# A nanobody against a SnoaL-like protein, swap by swap

A lysine on a target loop offers a binder a positive charge, a hydrocarbon stem and a backbone open to hydrogen bonding. It belongs to a SnoaL-like domain-containing protein from Alphaproteobacteria, faced here by a 125-residue nanobody. All structures and binding effects below are computed rather than measured.

Target sequence: MACRGSRRGCSPPLAGQTTMPIELPTPIAAYVAANARLDVDGMLASFSADAVLRDNGTAFRGHAEIRRLLEEEVVAASAIFTPDSVRHEDGQVVVEGPAHGDFKGSPIRFTYRFTLGNDAIKAVEITA

Starting nanobody: QVQLVESGGGSVQAGGSLRLSCAASGSTSILKQMGWFRQAPGKEREGVAALRTKTGRTYYADSVKGRFTVSLDNAKNTVYLQMNSLKPEDTALYYCAAGTEPSFFLLEPEMYDYWGQGTQVTVSA

In silico complex, binder last:
Amino acid sequence: MACRGSRRGCSPPLAGQTTMPIELPTPIAAYVAANARLDVDGMLASFSADAVLRDNGTAFRGHAEIRRLLEEEVVAASAIFTPDSVRHEDGQVVVEGPAHGDFKGSPIRFTYRFTLGNDAIKAVEITA
Amino acid sequence: QVQLVESGGGSVQAGGSLRLSCAASGSTSILKQMGWFRQAPGKEREGVAALRTKTGRTYYADSVKGRFTVSLDNAKNTVYLQMNSLKPEDTALYYCAAGTEPSFFLLEPEMYDYWGQGTQVTVSA
């Protein structure tokens, strides 16, 4: 990273502005980092105890159900999500990017719509 | 190679029930997902219901939720579609399908490698 993260107070574009890392809120960044390691405990730690994950319309409520989804869908397919865009929309953090892994059609572009609270993921909706 | 044979189709009146069966044979241990698709005349083939063979997690089209149930008998390598509260719009040729790779789009036909010949379901008003 050439600069102080996402700031615009840096010196003139050095060797041009490279693709800057996506600036993600802390719990989302932690989830993404844990996913890159296929670390279920790390991914789960970013969720509040009463969090809701919606996967293509199906809701998984609380850590026990979310853990099962992460193990059975994400880790089982070695799916690693690499965000390439982030925006704030209607009180949500919308993160998009490809996921690569051992699944048919890899890579697939996913949209994650996060609702945050108390520095944790309170809800996320995952769609492709 | 895997072969899929559907059975159980037929004609019923609206509000009736049917149970479709799909027997899988051959190298069935490689199958990661199985599902039911349907095609009405003049329409695209669409996903109806599917499941992951390892975990049993099920997926349904919105149009059949609460009416149809997909299930798997691992001992018989047979997937079933229980269809209740049938409507005339459920009239279609129903296909069984099986896939050998994990997929996140279980109701999309392109995610499947093996297909049966189809069994006709006709629901009269």
């Amino acid at each position: 990273m050439a600069c102080r993260g996402s700031r615009r107070g840096c010196s003139p574009p050095l060797a041009g502005q490279t693709t800057m890392p996506i600036e993600l809120p802390t719990p989302i960044a932690a989830y993404v980092a844990a996913n890159a390691r296929l670390d279920v405990d790390g991914m789960l730690a970013s969720f509040s105890a009463d969090a809701v994950l919606r996967d293509n319309g199906t809701a998984f409520r609380g850590h026990a159900e979310i853990r099962r989804l992460l193990e059975e869908e994400v880790v089982a397919a070695s799916a690693i999500f690499t965000p390439d865009s982030v925006r704030h929309e209607d009180g949500q953090v919308v993160v998009e990017g490809p996921a690569h892994g051992d699944f048919k059609g890899s890579p697939i572009r996913f949209t994650y719509r996060f609702t945050l609270g108390n520095d944790a993921i309170k809800a996320v909706e995952i769609t492709a | 190679q895997v072969q899929l044979v559907e059975s159980g189709g037929g004609s019923v009146q609206a509000g009736g029930s049917l149970r479709l069966s799909c027997a899988a044979s051959g190298s069935t241990s490689i199958l990661k997902q199985m599902g039911w698709f349907r095609q009405a005349p003049g329409k695209e083939r669409e996903g109806v219901a599917a499941l992951r063979t390892k975990t049993g997690r099920t997926y349904y089209a919105d149009s059949v939720k609460g009416r149809f149930t997909v299930s798997l008998d691992n001992a018989k390598n047979t997937v079933y579609l229980q269809m209740n509260s049938l409507k005339p719009e459920d009239t279609a040729l129903y296909y069984c399908a099986a896939g050998t790779e994990p997929s996140f789009f279980l109701l999309e036909p392109e995610m499947y490698d093996y297909w049966g010949q189809g069994t006709q379901v006709t629901v009269s008003a």

Numbering is sequential along each chain, not by an antibody scheme. The lysine is target K104, distinct from binder F104. Initially, the binder's CDR3 meets this lysine and a hydrophobic patch, while CDR2 faces acidic residues. Swaps are always in the binder, and each mutant is compared with the working design, the best so far.

## 1. E101->D/F105->W

Problem: In CDR3, E101 packs and forms a salt bridge with target K104, while F105 rests against target I108 and A128. What do a shorter acid and a larger ring do?

Solution: Predicted affinity falls sharply, and no reliable pose emerges. Lost reach or added bulk could be responsible; the pair cannot be separated.

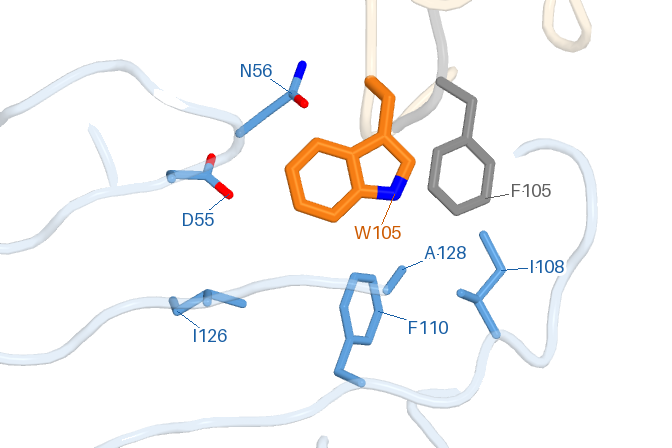
F105->W near target I108, F110 and A128, with the old side chain gray, the new one orange and target residues blue. Throughout, dashed lines are the polar contacts of just the one model drawn; some don't hold up in repeat predictions, and the text doesn't count them.

## 2. D113->M

Problem: D113 in CDR3 forms a salt bridge with target K104. Can methionine stand in?

Solution: The swap is predicted to be strongly deleterious. The complex cannot be modelled with confidence, plausibly because methionine has no charge to offer the lysine.

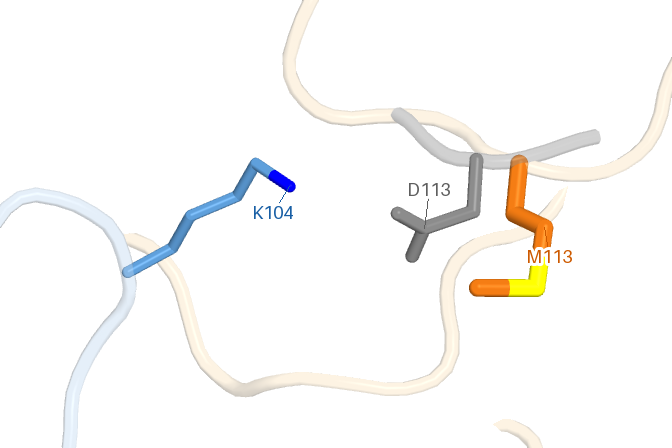
D113->M beside target K104.

## 3. M111->D

Problem: M111 in CDR3 lies against target K104. What if it becomes an acid?

Solution: Predicted affinity is far lower, with no dependable pose. This position may need to cover the lysine's stem, which a short, charged aspartate does poorly.

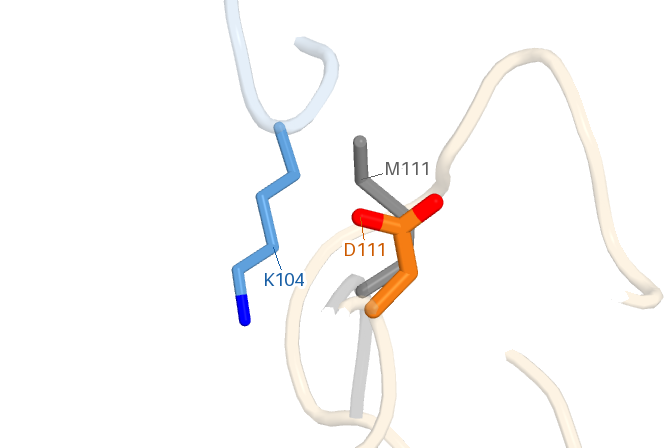
M111->D beside target K104.

## 4. D113->P

Problem: How does proline fare in place of D113, the charge partner of target K104?

Solution: It is expected to reduce affinity greatly, and the pose is uncertain. Proline removes the charge and may also distort the loop.

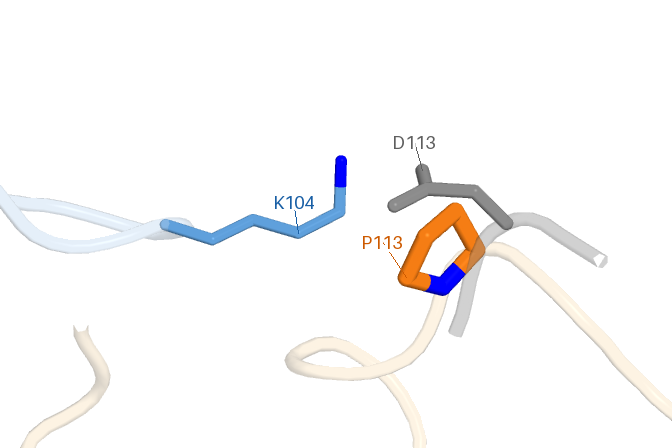
D113->P beside target K104.

## 5. R57->K/F104->L

Problem: R57 in CDR2 bridges target D55 and E73 and leans on F60. Binder F104 contacts target E73, A79, F103, I108 and F110. Can smaller relatives serve?

Solution: Predicted affinity falls steeply, leaving no trustworthy pose. Lysine lacks arginine's broad charged tip and leucine lacks the ring, so either might contribute.

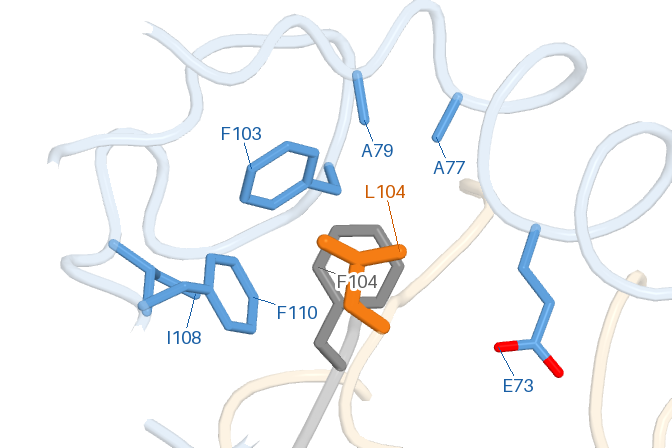
F104->L among target A79, F103, I108 and F110.

## 6. R57->T

Problem: What happens when threonine replaces R57, with its links to target D55, E73 and F60?

Solution: The mutant has much lower predicted affinity and no settled pose. Short, neutral threonine presumably cannot span the acids.

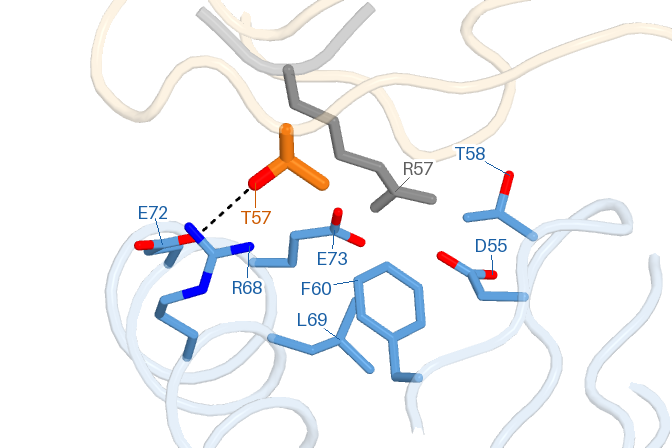
R57->T near target D55, F60 and E73.

## 7. Y59->R

Problem: Y59 in CDR2 only grazes target E73. Does a positive charge suit this spot?

Solution: Arginine is predicted to be highly deleterious, and the binder's placement is unreliable. The original contact does not explain this; crowding of positive charge near binder R52 and R57 is one possibility.

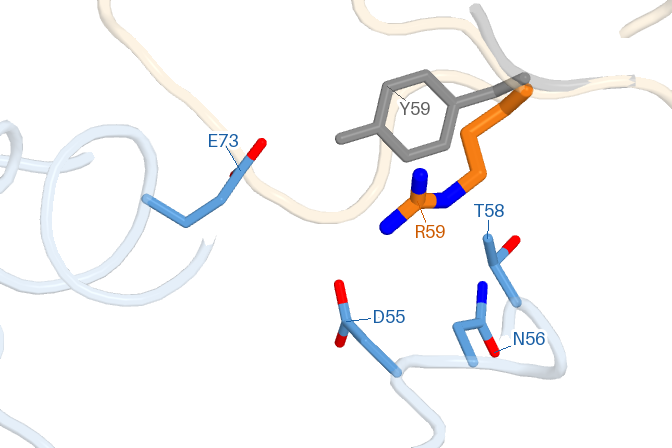
Y59->R, laid onto the earlier design's pose, near target D55, N56 and E73.

## 8. F105->N

Problem: Binder F105 packs against target I108 and A128. What does a small polar residue do there?

Solution: Predicted affinity rises, and this becomes the working design. N105 merely brushes I108, binder E101 loses its salt bridge, and binder P102 leaves target F103. These losses do not explain the gain, though less bulk may let CDR3 settle more comfortably.

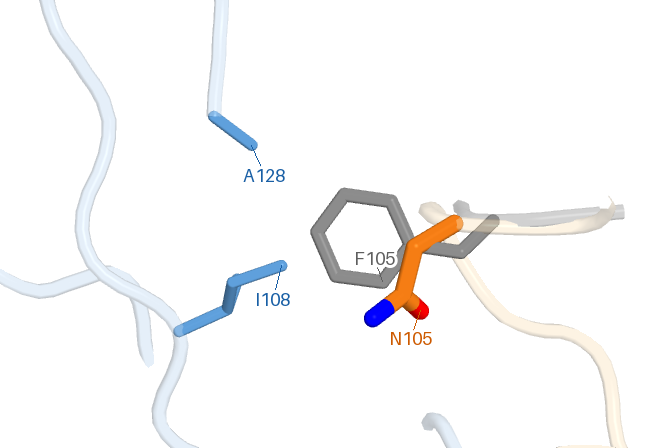
F105->N near target I108 and A128.

## 9. R52->K/P102->F

Problem: R52 in CDR2 packs and pairs with target E73. P102 in CDR3 makes a backbone-to-backbone hydrogen bond with target K104. What follows from changing both?

Solution: The pair is expected to enhance affinity, and both swaps are carried forward. K52 keeps the salt bridge. F102 keeps the backbone bond and adds packing on target helix residues E73 and A77, while binder F104 gains packing on I108. The new ring may fill spare space, but neither swap is tested alone.

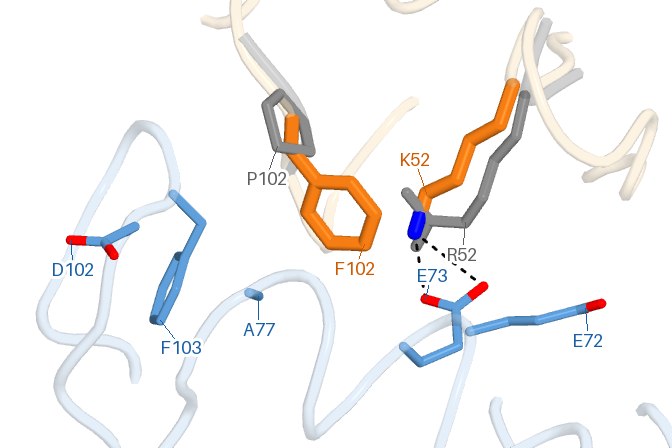
R52->K/P102->F near target E72, E73, A77 and F103.

## 10. R57->L

Problem: R57 now hydrogen-bonds to the backbone of target D55, besides bridging D55 and E73 and touching F60. Is leucine enough?

Solution: Predicted affinity is lower. L57 packs on target T58 and F60 but makes none of the polar links. Gains elsewhere, including a restored salt bridge from binder E101, apparently cannot compensate.

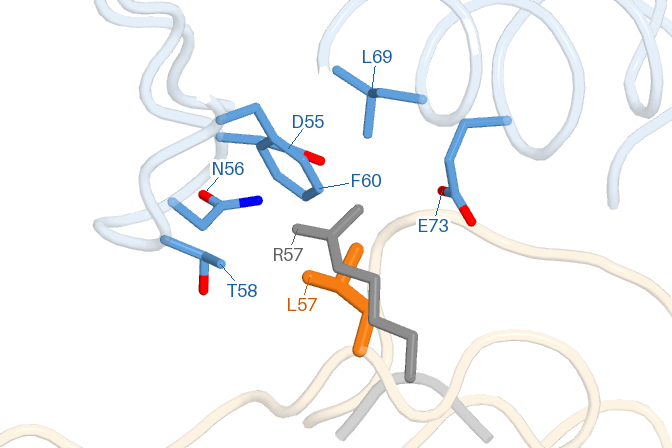
R57->L near target D55, T58, F60 and E73.

## 11. R57->K

Problem: Can lysine, with no accompanying swap, take over R57's bonds to target D55 and E73?

Solution: Predicted affinity falls. K57 pairs with D55 and packs on it and F60, but loses E73 and the backbone bond, although binder E101 regains its bridge. Arginine's forked tip seems necessary to serve both acids.

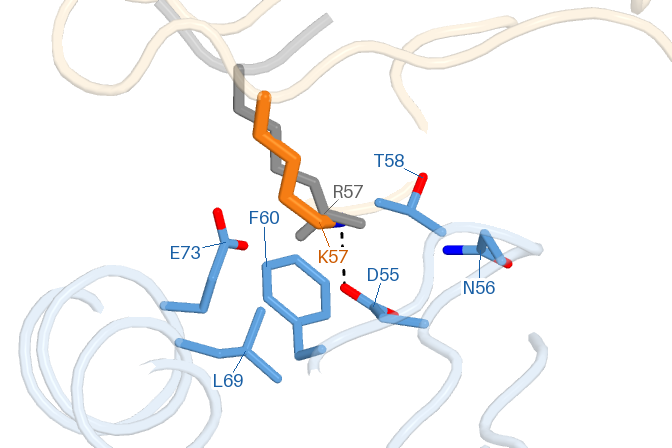
R57->K near target D55, F60 and E73.

## 12. D113->Q

Problem: D113 still pairs with target K104. Will a neutral amide do?

Solution: Glutamine is expected to reduce affinity severely. It hardly reaches K104, and the returning salt bridge from binder E101 does not make up for it. As with methionine and proline, missing charge is the likely cause.

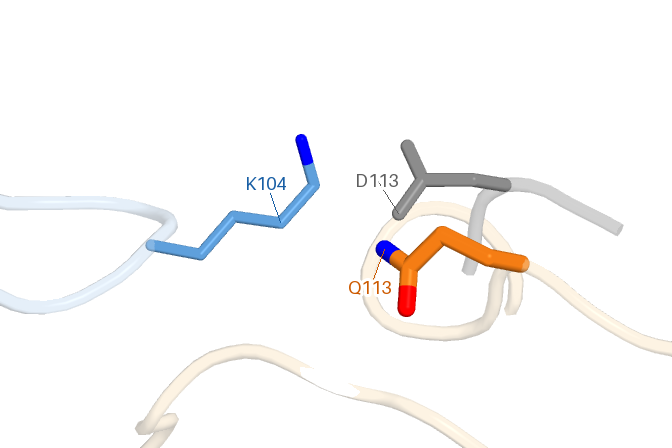
D113->Q beside target K104.

## 13. D113->E

Problem: What if D113, facing target K104, is lengthened to glutamate?

Solution: The swap is predicted to be neutral, so aspartate stays. E113 retains the salt bridge, suggesting that charge matters more than length.

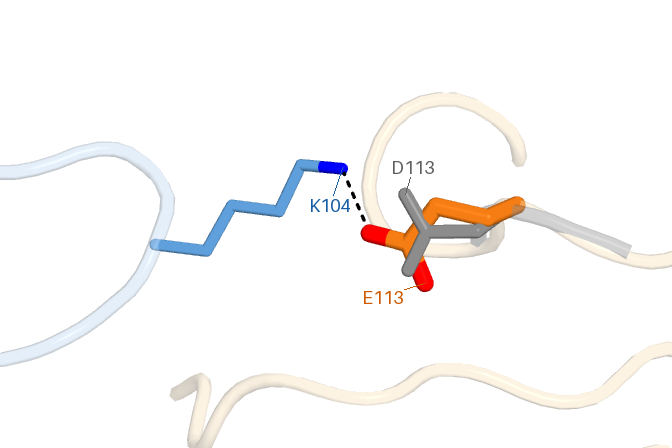
D113->E beside target K104.

## 14. F104->M

Problem: Binder F104 nestles among target A77, A79, F103, I108 and F110. Can a flexible hydrophobic chain replace it?

Solution: Predicted affinity is much lower. M104 keeps only F103 and F110. The patch appears to need a broad ring, consistent with the leucine-containing mutant 5.

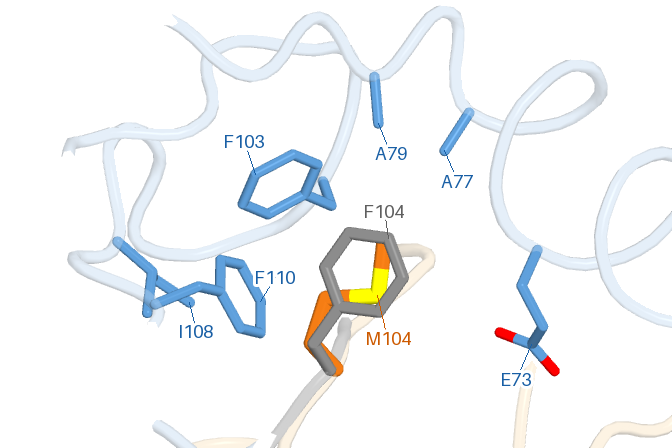
F104->M among target A77, A79, F103, I108 and F110.

## 15. E110->A

Problem: Binder E110 in CDR3 has only marginal contact with target K104. What does removing its charge do?

Solution: Predicted affinity is essentially unchanged, and the working design keeps glutamate. A110 is equally peripheral, so this acid probably contributes little.

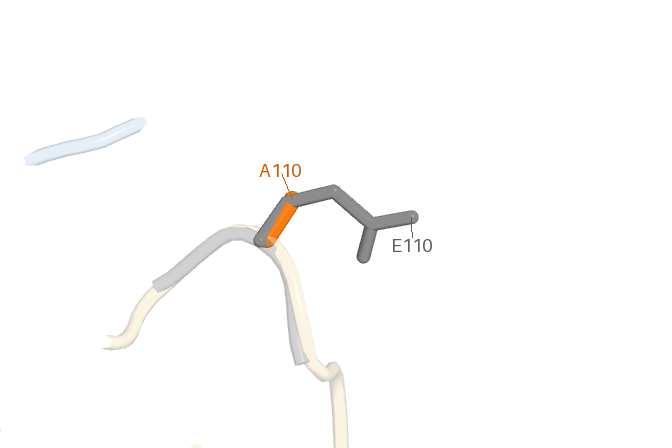
E110->A, with no target residue close enough to draw.

## 16. S103->L

Problem: Binder S103 in CDR3 skims target F103 and K104. How does leucine compare?

Solution: Leucine is predicted to be beneficial and joins the working design. It packs on K104, while binder F102 gains contact with target F103 and M111 gains a backbone hydrogen bond to K104. Covering the lysine's stem may steady the whole loop.

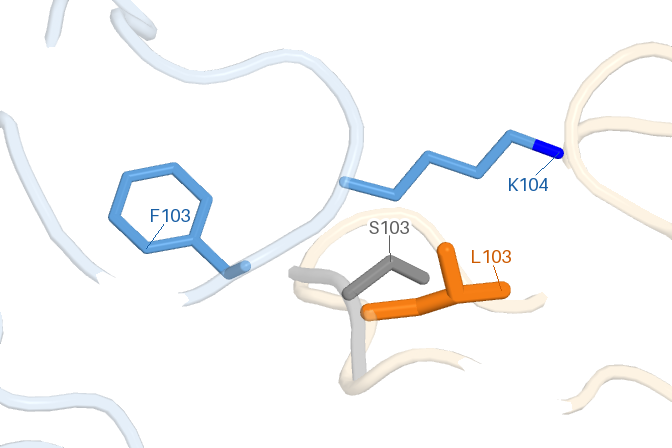
S103->L beside target F103 and K104.

## 17. Y112->F

Problem: Y112 in CDR3 lightly touches target K104. Does its hydroxyl matter?

Solution: Predicted affinity holds about level, and tyrosine remains. F112 has no persistent target contact, so the hydroxyl seems dispensable.

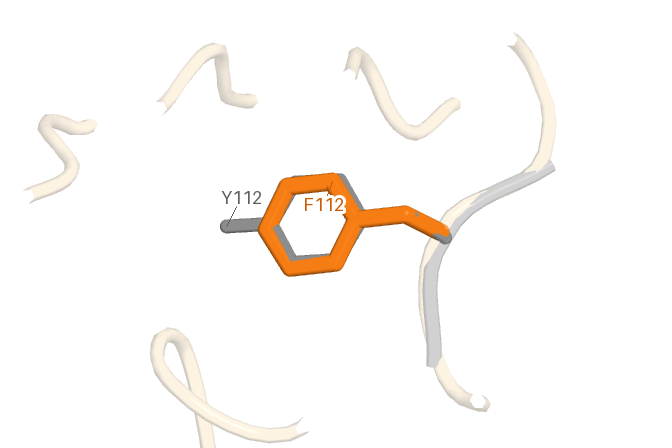
Y112->F, with no target residue near enough to show.

## 18. R57->L/L103->V

Problem: R57 links target D55, E73 and F60, and binder L103 packs on target K104. What do leucine and valine do together?

Solution: Predicted affinity falls a long way. L57 packs on F60 and E73 without salt bridges, and V103 still meets K104. Binder Y59 and M111 lose their hydrogen bonds to E73 and K104, respectively, while E101 and E110 gain polar links to K104. Mutant 10 implicates the arginine's removal; valine's share is unknown.

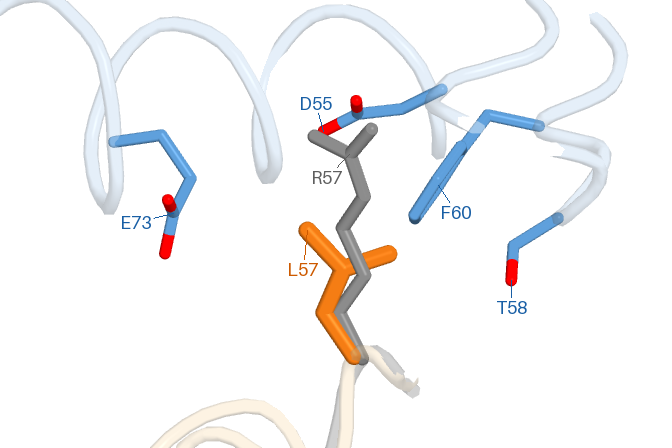
R57->L near target D55, T58, F60 and E73, with the old binder laid onto the new pose.

## What the target wants

The best design is mutant 16, carrying R52->K/P102->F/S103->L/F105->N. Its interface is confidently modelled, and its predicted affinity is far higher than the start's.

Final nanobody: QVQLVESGGGSVQAGGSLRLSCAASGSTSILKQMGWFRQAPGKEREGVAALKTKTGRTYYADSVKGRFTVSLDNAKNTVYLQMNSLKPEDTALYYCAAGTEFLFNLLEPEMYDYWGQGTQVTVSA

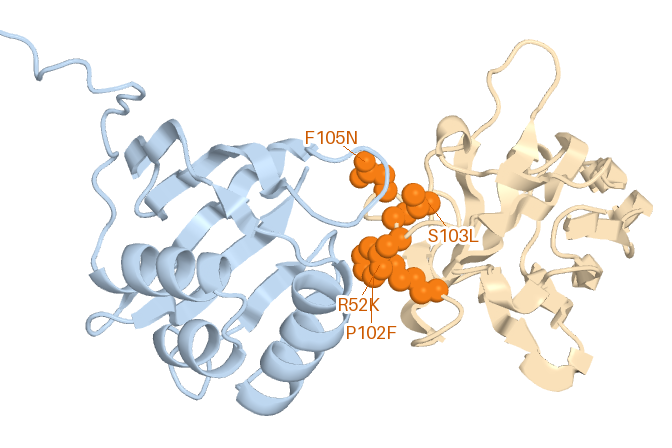
The final complex, with the target pale blue, the binder pale orange and side chains that differ from the start as orange spheres.

Around target K104, the predictions favor an acid at binder 113, either aspartate or glutamate, with hydrophobic cover from L103 and M111 and a backbone bond from position 102. On the hydrophobic patch they favor phenylalanine at binder 104, beside a small polar asparagine at 105. Against the acidic side they favor arginine at 57, spanning target D55 and E73, with Y59 hydrogen-bonding to E73. Binder K52 and F102 also engage E73, though they are supported only as a pair.

Binder positions 110 and 112 tolerate the swaps tried. The predictions argue against neutralizing 113, replacing R57 even with lysine, removing the ring at 104, or placing aspartate at 111 or arginine at 59.